# Tuning a nanobody against a four-helix bundle

The target was a four-helix bundle protein from the Patescibacteria group: MGGYYKFEKLETWKRAREFLKVVYIISKDFPDDERFGLTSQMRRATLSIVLNIAEGSQRNSDKDFVRFLQISYGSLLEVVSCCYTAKDLGYLSEERFSFIYNKSHIVAKKINSLKKTLTK

The starting binder was a 122-residue nanobody: QVQLVESGGGLVQAGGSLRLSCAASGSSLGNYDVGWYRQAPGKQRELVAVITSSGLTSYADSVEGRSTISSDNAKNTVYLQLSSLKPEDTAVYYCNASILVDRRRYRRAHYWGQGTQVTVSS

Predicted structure:
């Protein structure tokens, strides 16, 4: 049973969690040599998206929350860059790259939409 | 080695529903991650839905909210239920199964079926 913490009701946080799930599913195809390299970096950056939305939601001001959302957006860009790297190195098929790339747009739109509501 | 056979395609009216089946032989699908892909004429193949061996699922935006991927280990089959079908869903649908084949190197192998045609008339 959820709902106690403010971030649990945020669609942006829910979509970031779904994106994290996709990153873990997709990065299973990465070779073991990348376990502590690209795989680790990509997964940590994705987790950073989720955690910064959650932390920002509990801050006292909307301005502070927007700052955390900007950090989340930066982490999202890091993940997308990792996806391109993975594709270039042959770890991601075109089909799986397109899948995760399109999912990243959902998260980007939600972050930007939430930022807009906080800056009105 | 796993062999995959897709079925359940066909001609359907827009707004209708279909259940696609990916039946496996030679190995149990319970240890596999399974994905449904589709390829429309003149288009690149796209990943539509995935279910992991642990039961986690994810869907492409184009079918989210109107598709369900599920597994039945007793029948060694993974299903893709599609509803509210649109002409844009017209494609050959392919099943893909992947499994870890080298624990030391964490290498995964991928196996493909032959595909099943779905045609959605307007």
């Amino acid at each position: 049973m959820g709902g106690y913490y403010k971030f649990e009701k945020l669609e942006t946080w829910k979509r970031a969690r779904e994106f994290l799930k996709v990153v873990y599913i997709i990065s299973k195809d990465f070779p073991d040599d990348e376990r502590f390299g690209l795989t680790s970096q990509m997964r940590r950056a994705t987790l950073s998206i989720v955690l910064n939305i959650a932390e920002g939601s509990q801050r006292n001001s909307d301005k502070d929350f927007v700052r955390f959302l900007q950090i989340s957006y930066g982490s999202l860009l890091e993940v997308v860059s990792c996806c391109y790297t993975a594709k270039d190195l042959g770890y991601l098929s075109e089909e799986r790259f397109s899948f995760i790339y399109n999912k990243s747009h959902i998260v980007a739109k939600k972050i930007n939409s939430l930022k807009k509501t906080l800056t009105k | 080695q796993v062999q995959l056979v897709e079925s359940g395609g066909g001609l359907v009216q827009a707004g209708g529903s279909l259940r696609l089946s990916c039946a496996a032989s030679g190995s149990s699908l319970g240890n596999y991650d399974v994905g449904w892909y589709r390829q429309a004429p003149g288009k690149q193949r796209e990943l539509v839905a995935v279910i992991t061996s642990s039961g986690l699922t994810s869907y492409a935006d184009s079918v989210e909210g109107r598709s369900t991927i599920s597994s039945d280990n007793a029948k060694n089959t993974v299903y893709l239920q599609l509803s509210s079908l649109k002409p844009e869903d017209t494609a050959v649908y392919y099943c893909n199964a992947s499994i870890l084949v080298d624990r030391r190197r964490y290498r995964r192998a991928h196996y493909w079926g032959q595909g099943t045609q779905v045609t959605v008339s307007s």

Residues are numbered sequentially along each chain, without an antibody numbering scheme. Nothing was measured at the bench: every structure and outcome here is a computational prediction.

The site was mostly helical. The nanobody's CDR2 lay against target K21 and I25, while CDR1 and CDR3 reached target K28 and D29. Framework residues, with help from CDR2, covered target E95, R96, F99 and K103. A script chose the substitutions, and each candidate was built on and compared with the best design so far, the baseline.

## 1. V50T

The nanobody's V50, in CDR2, rested against target I25. With threonine there, the candidate was predicted to bind far worse. It could not be placed reliably on the target, so its contacts are unknown. Threonine is nearly valine's shape but trades a methyl for a hydroxyl, which suggests that this spot needs a nonpolar group.

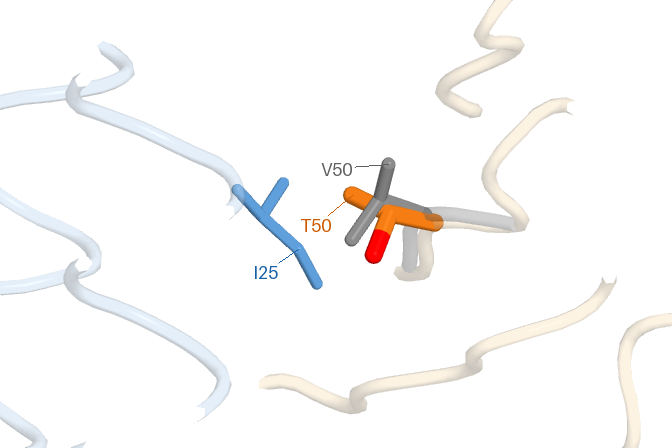
V50T laid onto the baseline's pose beside target I25, with the old side chain gray, the new one orange and the target's residues blue. These views use one predicted model apiece and draw its polar contacts as dashes; some don't hold up in repeat predictions, and the text doesn't count them.

## 2. S58A

S58 in CDR2 lay against the ring of target F99. Alanine outperformed it in silico and entered the baseline. A58 kept the same contact, so the likely benefit was removing a hydroxyl from a hydrophobic surface, where it would be costly to bury.

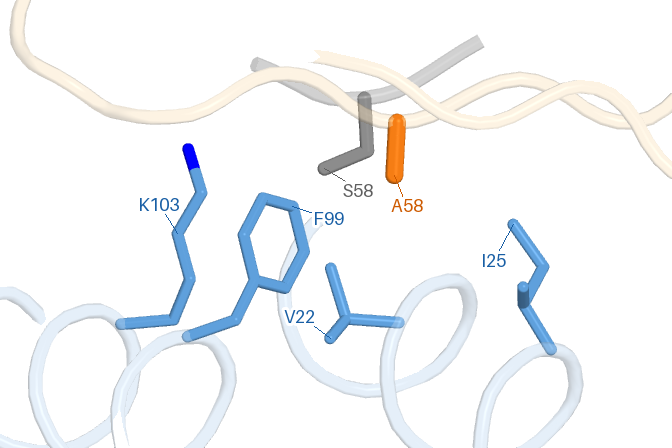
S58A with target V22, I25, F99 and K103.

## 3. D33K/T52S/Y59F

D33 in CDR1 formed a salt bridge with target K28, though it also sat near the like-charged D29. In CDR2, T52 touched target I25 and Y59 made a backbone hydrogen bond to target K103. The predicted effect was strongly negative.

K33 paired with target D29 and hydrogen-bonded to the I25 backbone, but came close to the positive R96. S52 lost hold of I25, F59 kept the backbone bond, and binder E64 lost a salt bridge to target R15. Repulsion and lost packing are both plausible causes.

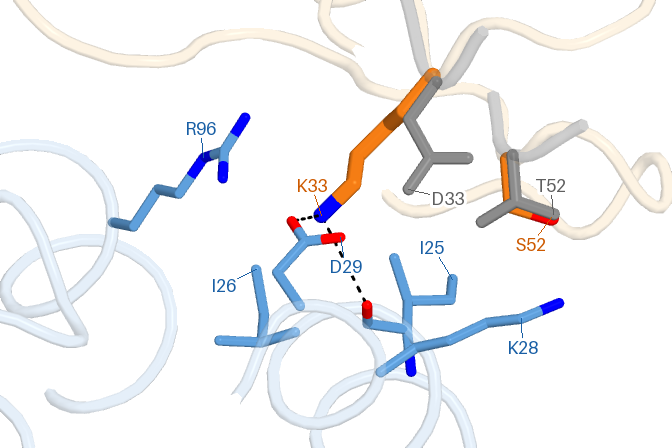
D33K and T52S with target I25, I26, K28, D29 and R96.

## 4. S53D/S98G/Y106R

S53 in CDR2 only grazed target K28. In CDR3, S98 had no lasting contact and Y106 leaned on target P31 and Y91. This candidate was expected to be a stronger binder, and all three substitutions were carried forward.

D53 formed a salt bridge with target K28, while R106 stayed against P31 and paired with target D32. G98 still made no consistent contact. Better charge matching is a reasonable explanation, but the credit cannot be divided.

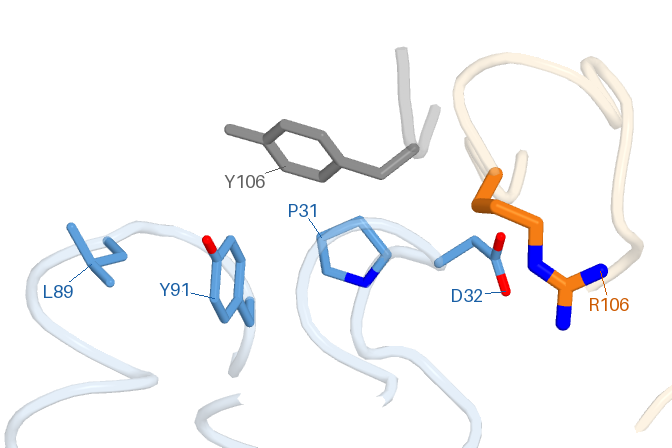
Y106R with target P31, D32, L89 and Y91.

## 5. L56W/R105V

L56 in CDR2 nestled against target K21 and I25, and R105 in CDR3 brushed target P31. The pair underperformed badly in silico, yielding no trustworthy pose. Tryptophan may have been too bulky, although the loss of arginine could also have mattered.

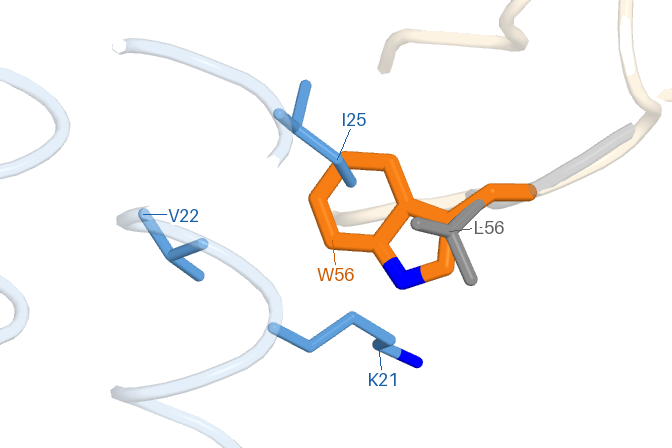
L56W laid onto the baseline's pose, with target K21, V22 and I25.

## 6. D33E/A58V

Binder D33 bridged to target K28, and A58 sat against target F99. Enlarging both was predicted to be deleterious.

E33 paired with target R96 instead and lay near the negative D29. V58 reached target K21, V22 and I25 as well as F99, but binder V50 lost I25 and D53 lost K28. The larger side chains may have made their new contacts by displacing useful ones.

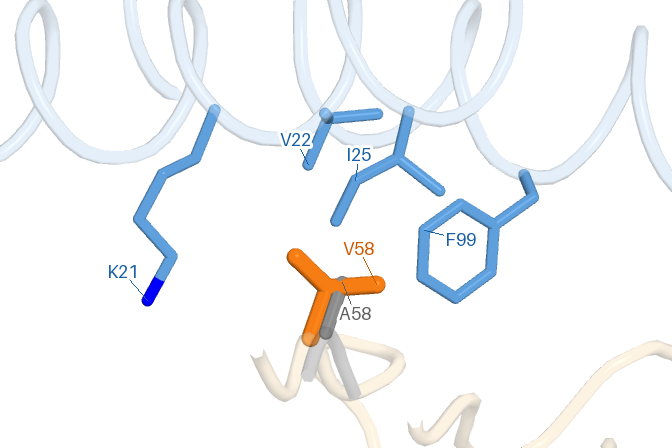
A58V with target K21, V22, I25 and F99.

## 7. R108W

R108 in CDR3 lay against target D29 and formed a salt bridge with it. The tryptophan variant was expected to be a much weaker binder. W108 still touched D29 but could not pair with its charge, and binder L56 slipped off target K21. This lone substitution suggests that the acidic partner called for a positive charge.

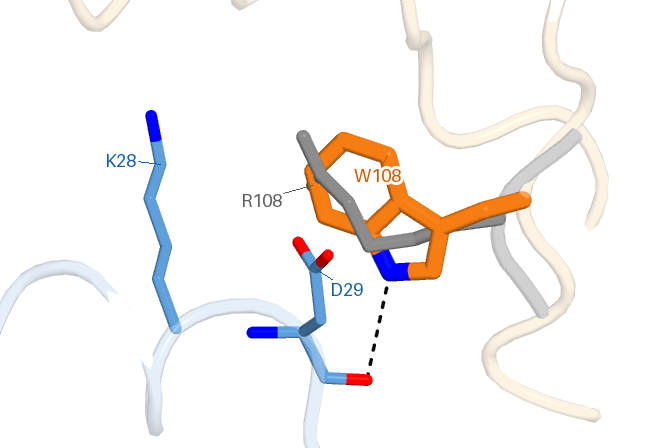
R108W with target K28 and D29.

## 8. D33G/L56Y/R105Y

Here the binder's D33 was paired with target K28, L56 touched K21 and I25, and R105 skimmed P31. The candidate was predicted to bind far worse.

Neither G33 nor Y105 held a contact, and Y56 retained only target I25. Binder R108 also lost its packing against D29, and E64 its bridge to R15. With losses so widespread, no single substitution can be blamed.

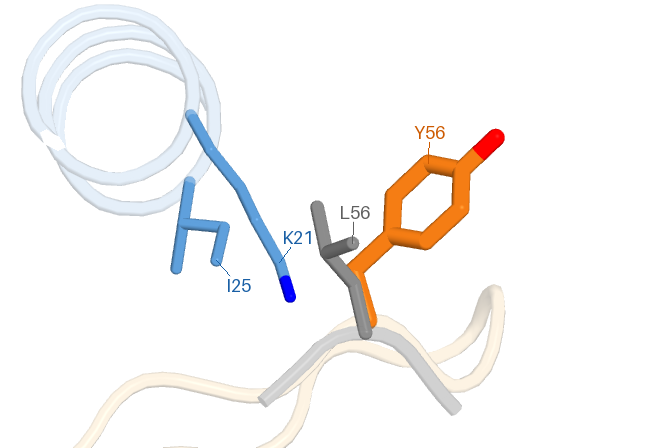
L56Y with target K21 and I25.

## 9. V50Q/T57Y/R105F

Binder V50 contacted target I25, T57 in CDR2 made a backbone hydrogen bond to target K21, and R105 lightly touched P31. In silico, the combination underperformed by a wide margin, and no dependable pose emerged. A polar residue at position 50 echoes V50T, but the other substitutions may have contributed.

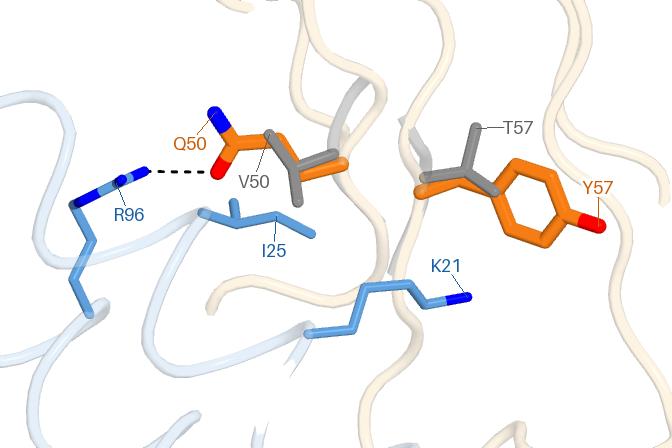
V50Q and T57Y with target K21, I25 and R96.

## 10. D33S

D33 still formed its salt bridge with target K28, a lysine that binder D53 now engaged too. The predicted effect of serine was positive, and it joined the baseline.

S33 hydrogen-bonded to target D29, and framework Y37 regained a hydrogen bond to target R96. The gain came despite lost contacts between binder L56, D61 and E64 and target K21, I106 and R15, respectively. Position 33 sits among mixed charges, so a neutral hydroxyl probably avoided repulsion while offering a bond that glycine could not.

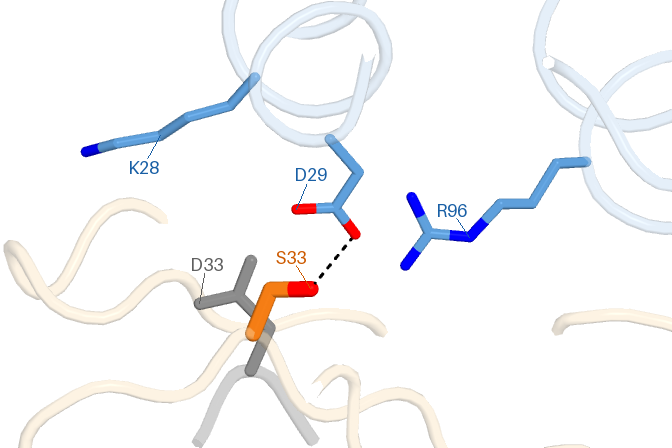
D33S with target K28, D29 and R96.

## 11. S54D

S54 in CDR2 made only glancing contact with target K28. Aspartate was predicted to be neutral, leaving the baseline unchanged. D54 did form a salt bridge with K28, but perhaps added little because binder D53 already paired with that lysine.

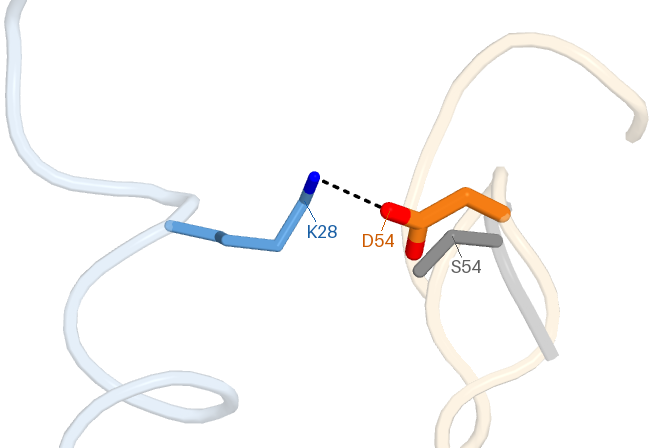
S54D with target K28.

## 12. S33D/R105H/R106Y

Binder S33 hydrogen-bonded to target D29, while R105 and R106 only brushed target D32 in this baseline. The substitutions were predicted to be strongly deleterious.

D33 bridged to target K28 again, Y106 settled against D32, and H105 remained marginal. Binder L56 and D61 recovered target K21 and I106. Yet the candidate added an acid and removed positive charges near target D29 and D32, which may have outweighed those contacts.

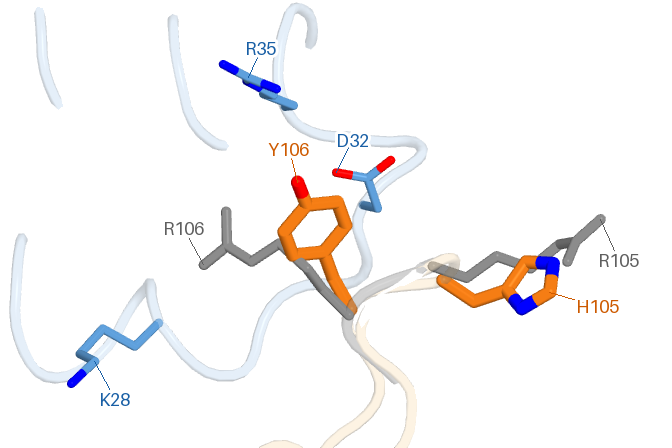
R106Y and R105H with target K28, D32 and R35.

## 13. S33G/D53S/L56I

The binder's S33 bonded to target D29, D53 paired with K28, and L56 touched I25. A much weaker binder was expected from this combination.

G33 made no lasting contact and S53 hardly reached target K28. I56 touched both K21 and I25, and framework L47 picked up target E95, but this extra packing apparently could not replace the polar interactions.

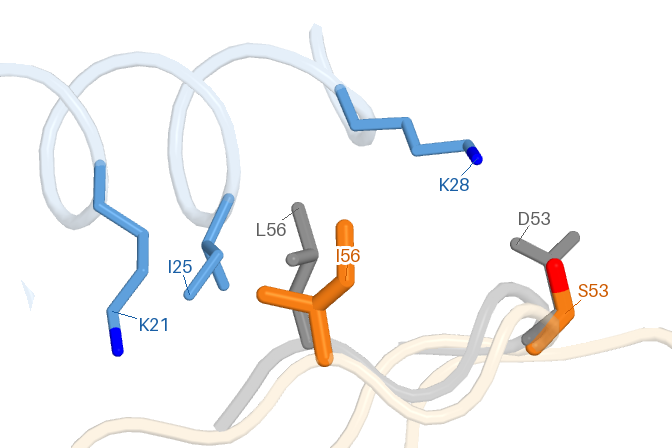
L56I and D53S with target K21, I25 and K28.

## 14. D53S/T57I/R108K

Binder D53 and R108 formed salt bridges with target K28 and D29, respectively, and T57 bonded through its backbone to K21. This candidate was predicted to bind worse.

I57 preserved the backbone bond and K108 the salt bridge, while S53 made only a hydrogen bond to target K28. That lost charge pair is the most visible suspect, though it was not tested alone.

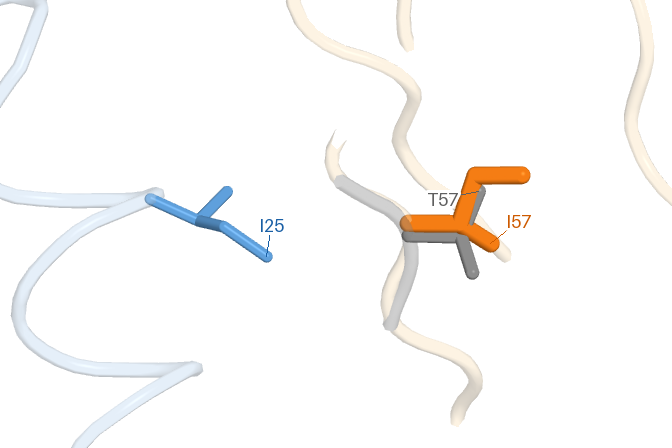
T57I with target I25.

## 15. L56F/Y59D

Binder L56 rested on target I25, and Y59 made its backbone bond to K103. The predicted effect was negative.

Both contacts survived. Framework E64 switched its salt bridge from target K103 to R15, and L47 gained contact with R96. These shifts do not clearly explain the result, although every candidate with an aromatic residue at position 56 had underperformed.

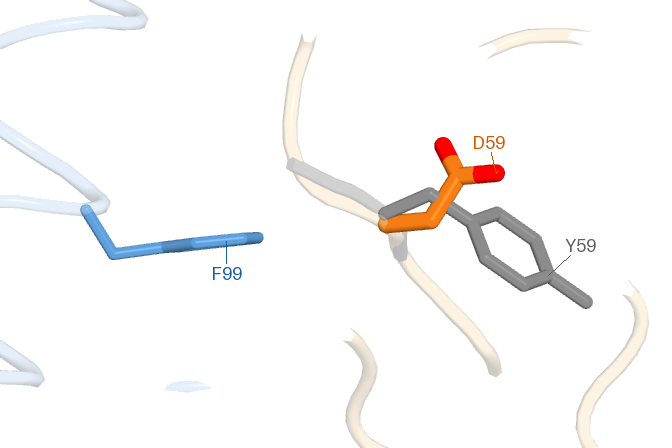
Y59D with target F99.

## 16. Y59S

This substitution removed the ring from binder Y59, whose link to target K103 ran through the backbone. Predicted binding was about the same, and the baseline kept tyrosine. S59 retained the bond, although binder E64 lost its bridge to K103. The ring itself probably contributed little.

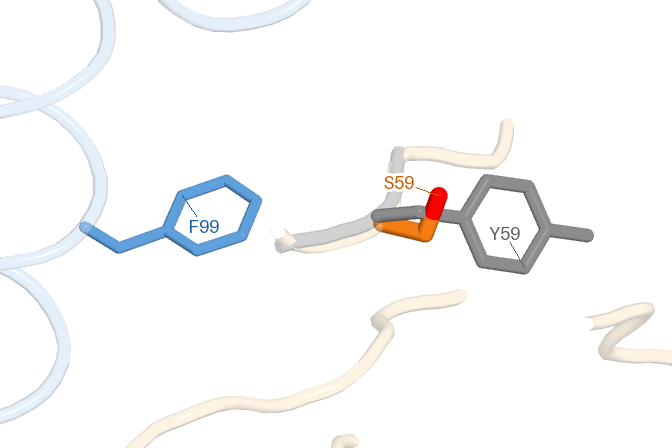
Y59S with target F99.

## 17. V50W/T52Q/Y59W

Binder V50 and T52 both lay against target I25, with T52 also touching K28, and Y59 bonded to K103. The candidate underperformed severely in silico.

W50 extended from target I25 to I26 and R96, Q52 touched I25 and bonded to its backbone, and W59 kept the K103 bond. In the framework, D61 gained target I106 and E64 moved from K103 to R15, while Y37 lost its bond to R96. Crowding around I25 may have disturbed the fit.

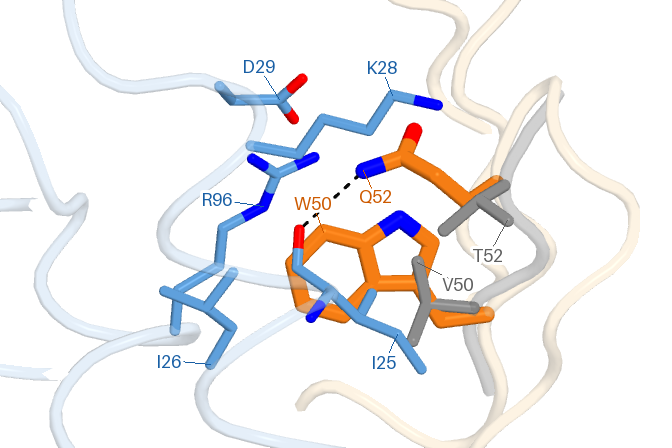
V50W and T52Q with target I25, I26, K28, D29 and R96.

## 18. N31I/S54D

N31 in CDR1 had no persistent contact, and S54 grazed target K28. Together, the substitutions were predicted to be beneficial, and both were kept.

D54 bridged to target K28, while I31 stayed off the target. Its neighbor, binder Y32, now lay against K28 and hydrogen-bonded to D29, as S33 gave up its own bond there. Binder L56 also regained target K21. Since S54D alone had been neutral, N31I likely mattered, perhaps by reshaping CDR1, either independently or together with D54.

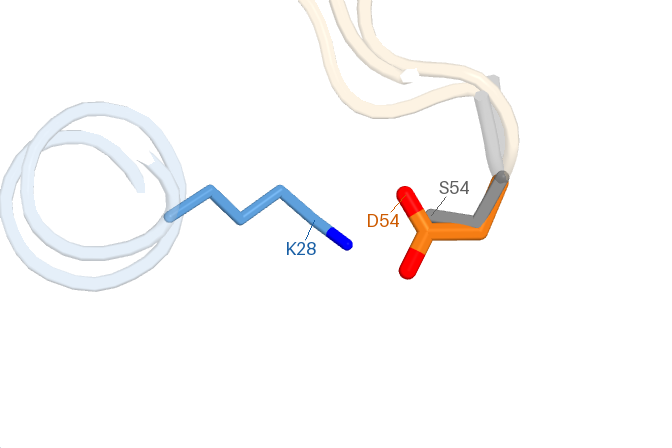
S54D with target K28.

## What this target wants from a binder

Candidate 18 was the best overall. It carried N31I/D33S/S53D/S54D/S58A/S98G/Y106R, had a confidently modelled interface, and was predicted to bind far better than the starting nanobody.

Its sequence was: QVQLVESGGGLVQAGGSLRLSCAASGSSLGIYSVGWYRQAPGKQRELVAVITDDGLTAYADSVEGRSTISSDNAKNTVYLQLSSLKPEDTAVYYCNAGILVDRRRRRRAHYWGQGTQVTVSS

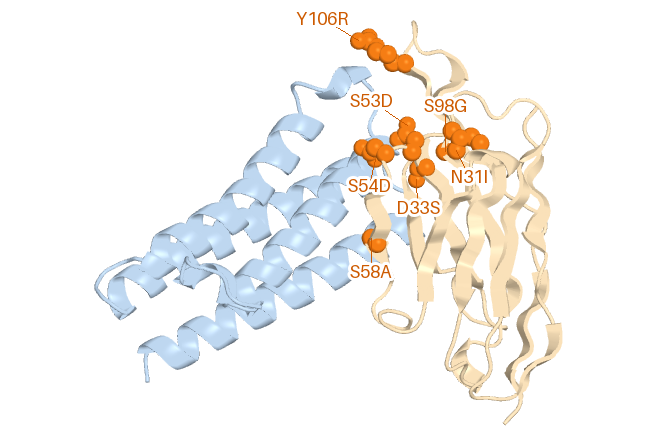
The final complex, with the target pale blue, the binder pale orange and side chains that differ from the start shown as orange spheres.

The predictions favor compact side chains over target I25 and F99: valine at binder position 50 and alanine at 58, with T52 and L56 alongside. Binder positions 57 and 59 bond through the backbone, and 59 tolerated serine. Framework Y37, R45, L47, A60, D61 and E64 covered target E95, R96, F99 and K103, but were never varied.

Around target K28, D29 and D32, the predictions favor matched charges. Aspartates at binder positions 53 and 54 faced K28, and R108 ended up paired with D32, which R106 also touched. Binder Y32 and H110 hydrogen-bonded to D29, and position 33 did best with a small, neutral serine.

The models argue against a polar residue at binder position 50, a charge at 33 and an aromatic replacement for R108. Bulky residues at 50, 56 and 58 also look unfavorable, though they were tried only in combinations. Additional contacts alone were a poor guide to predicted binding.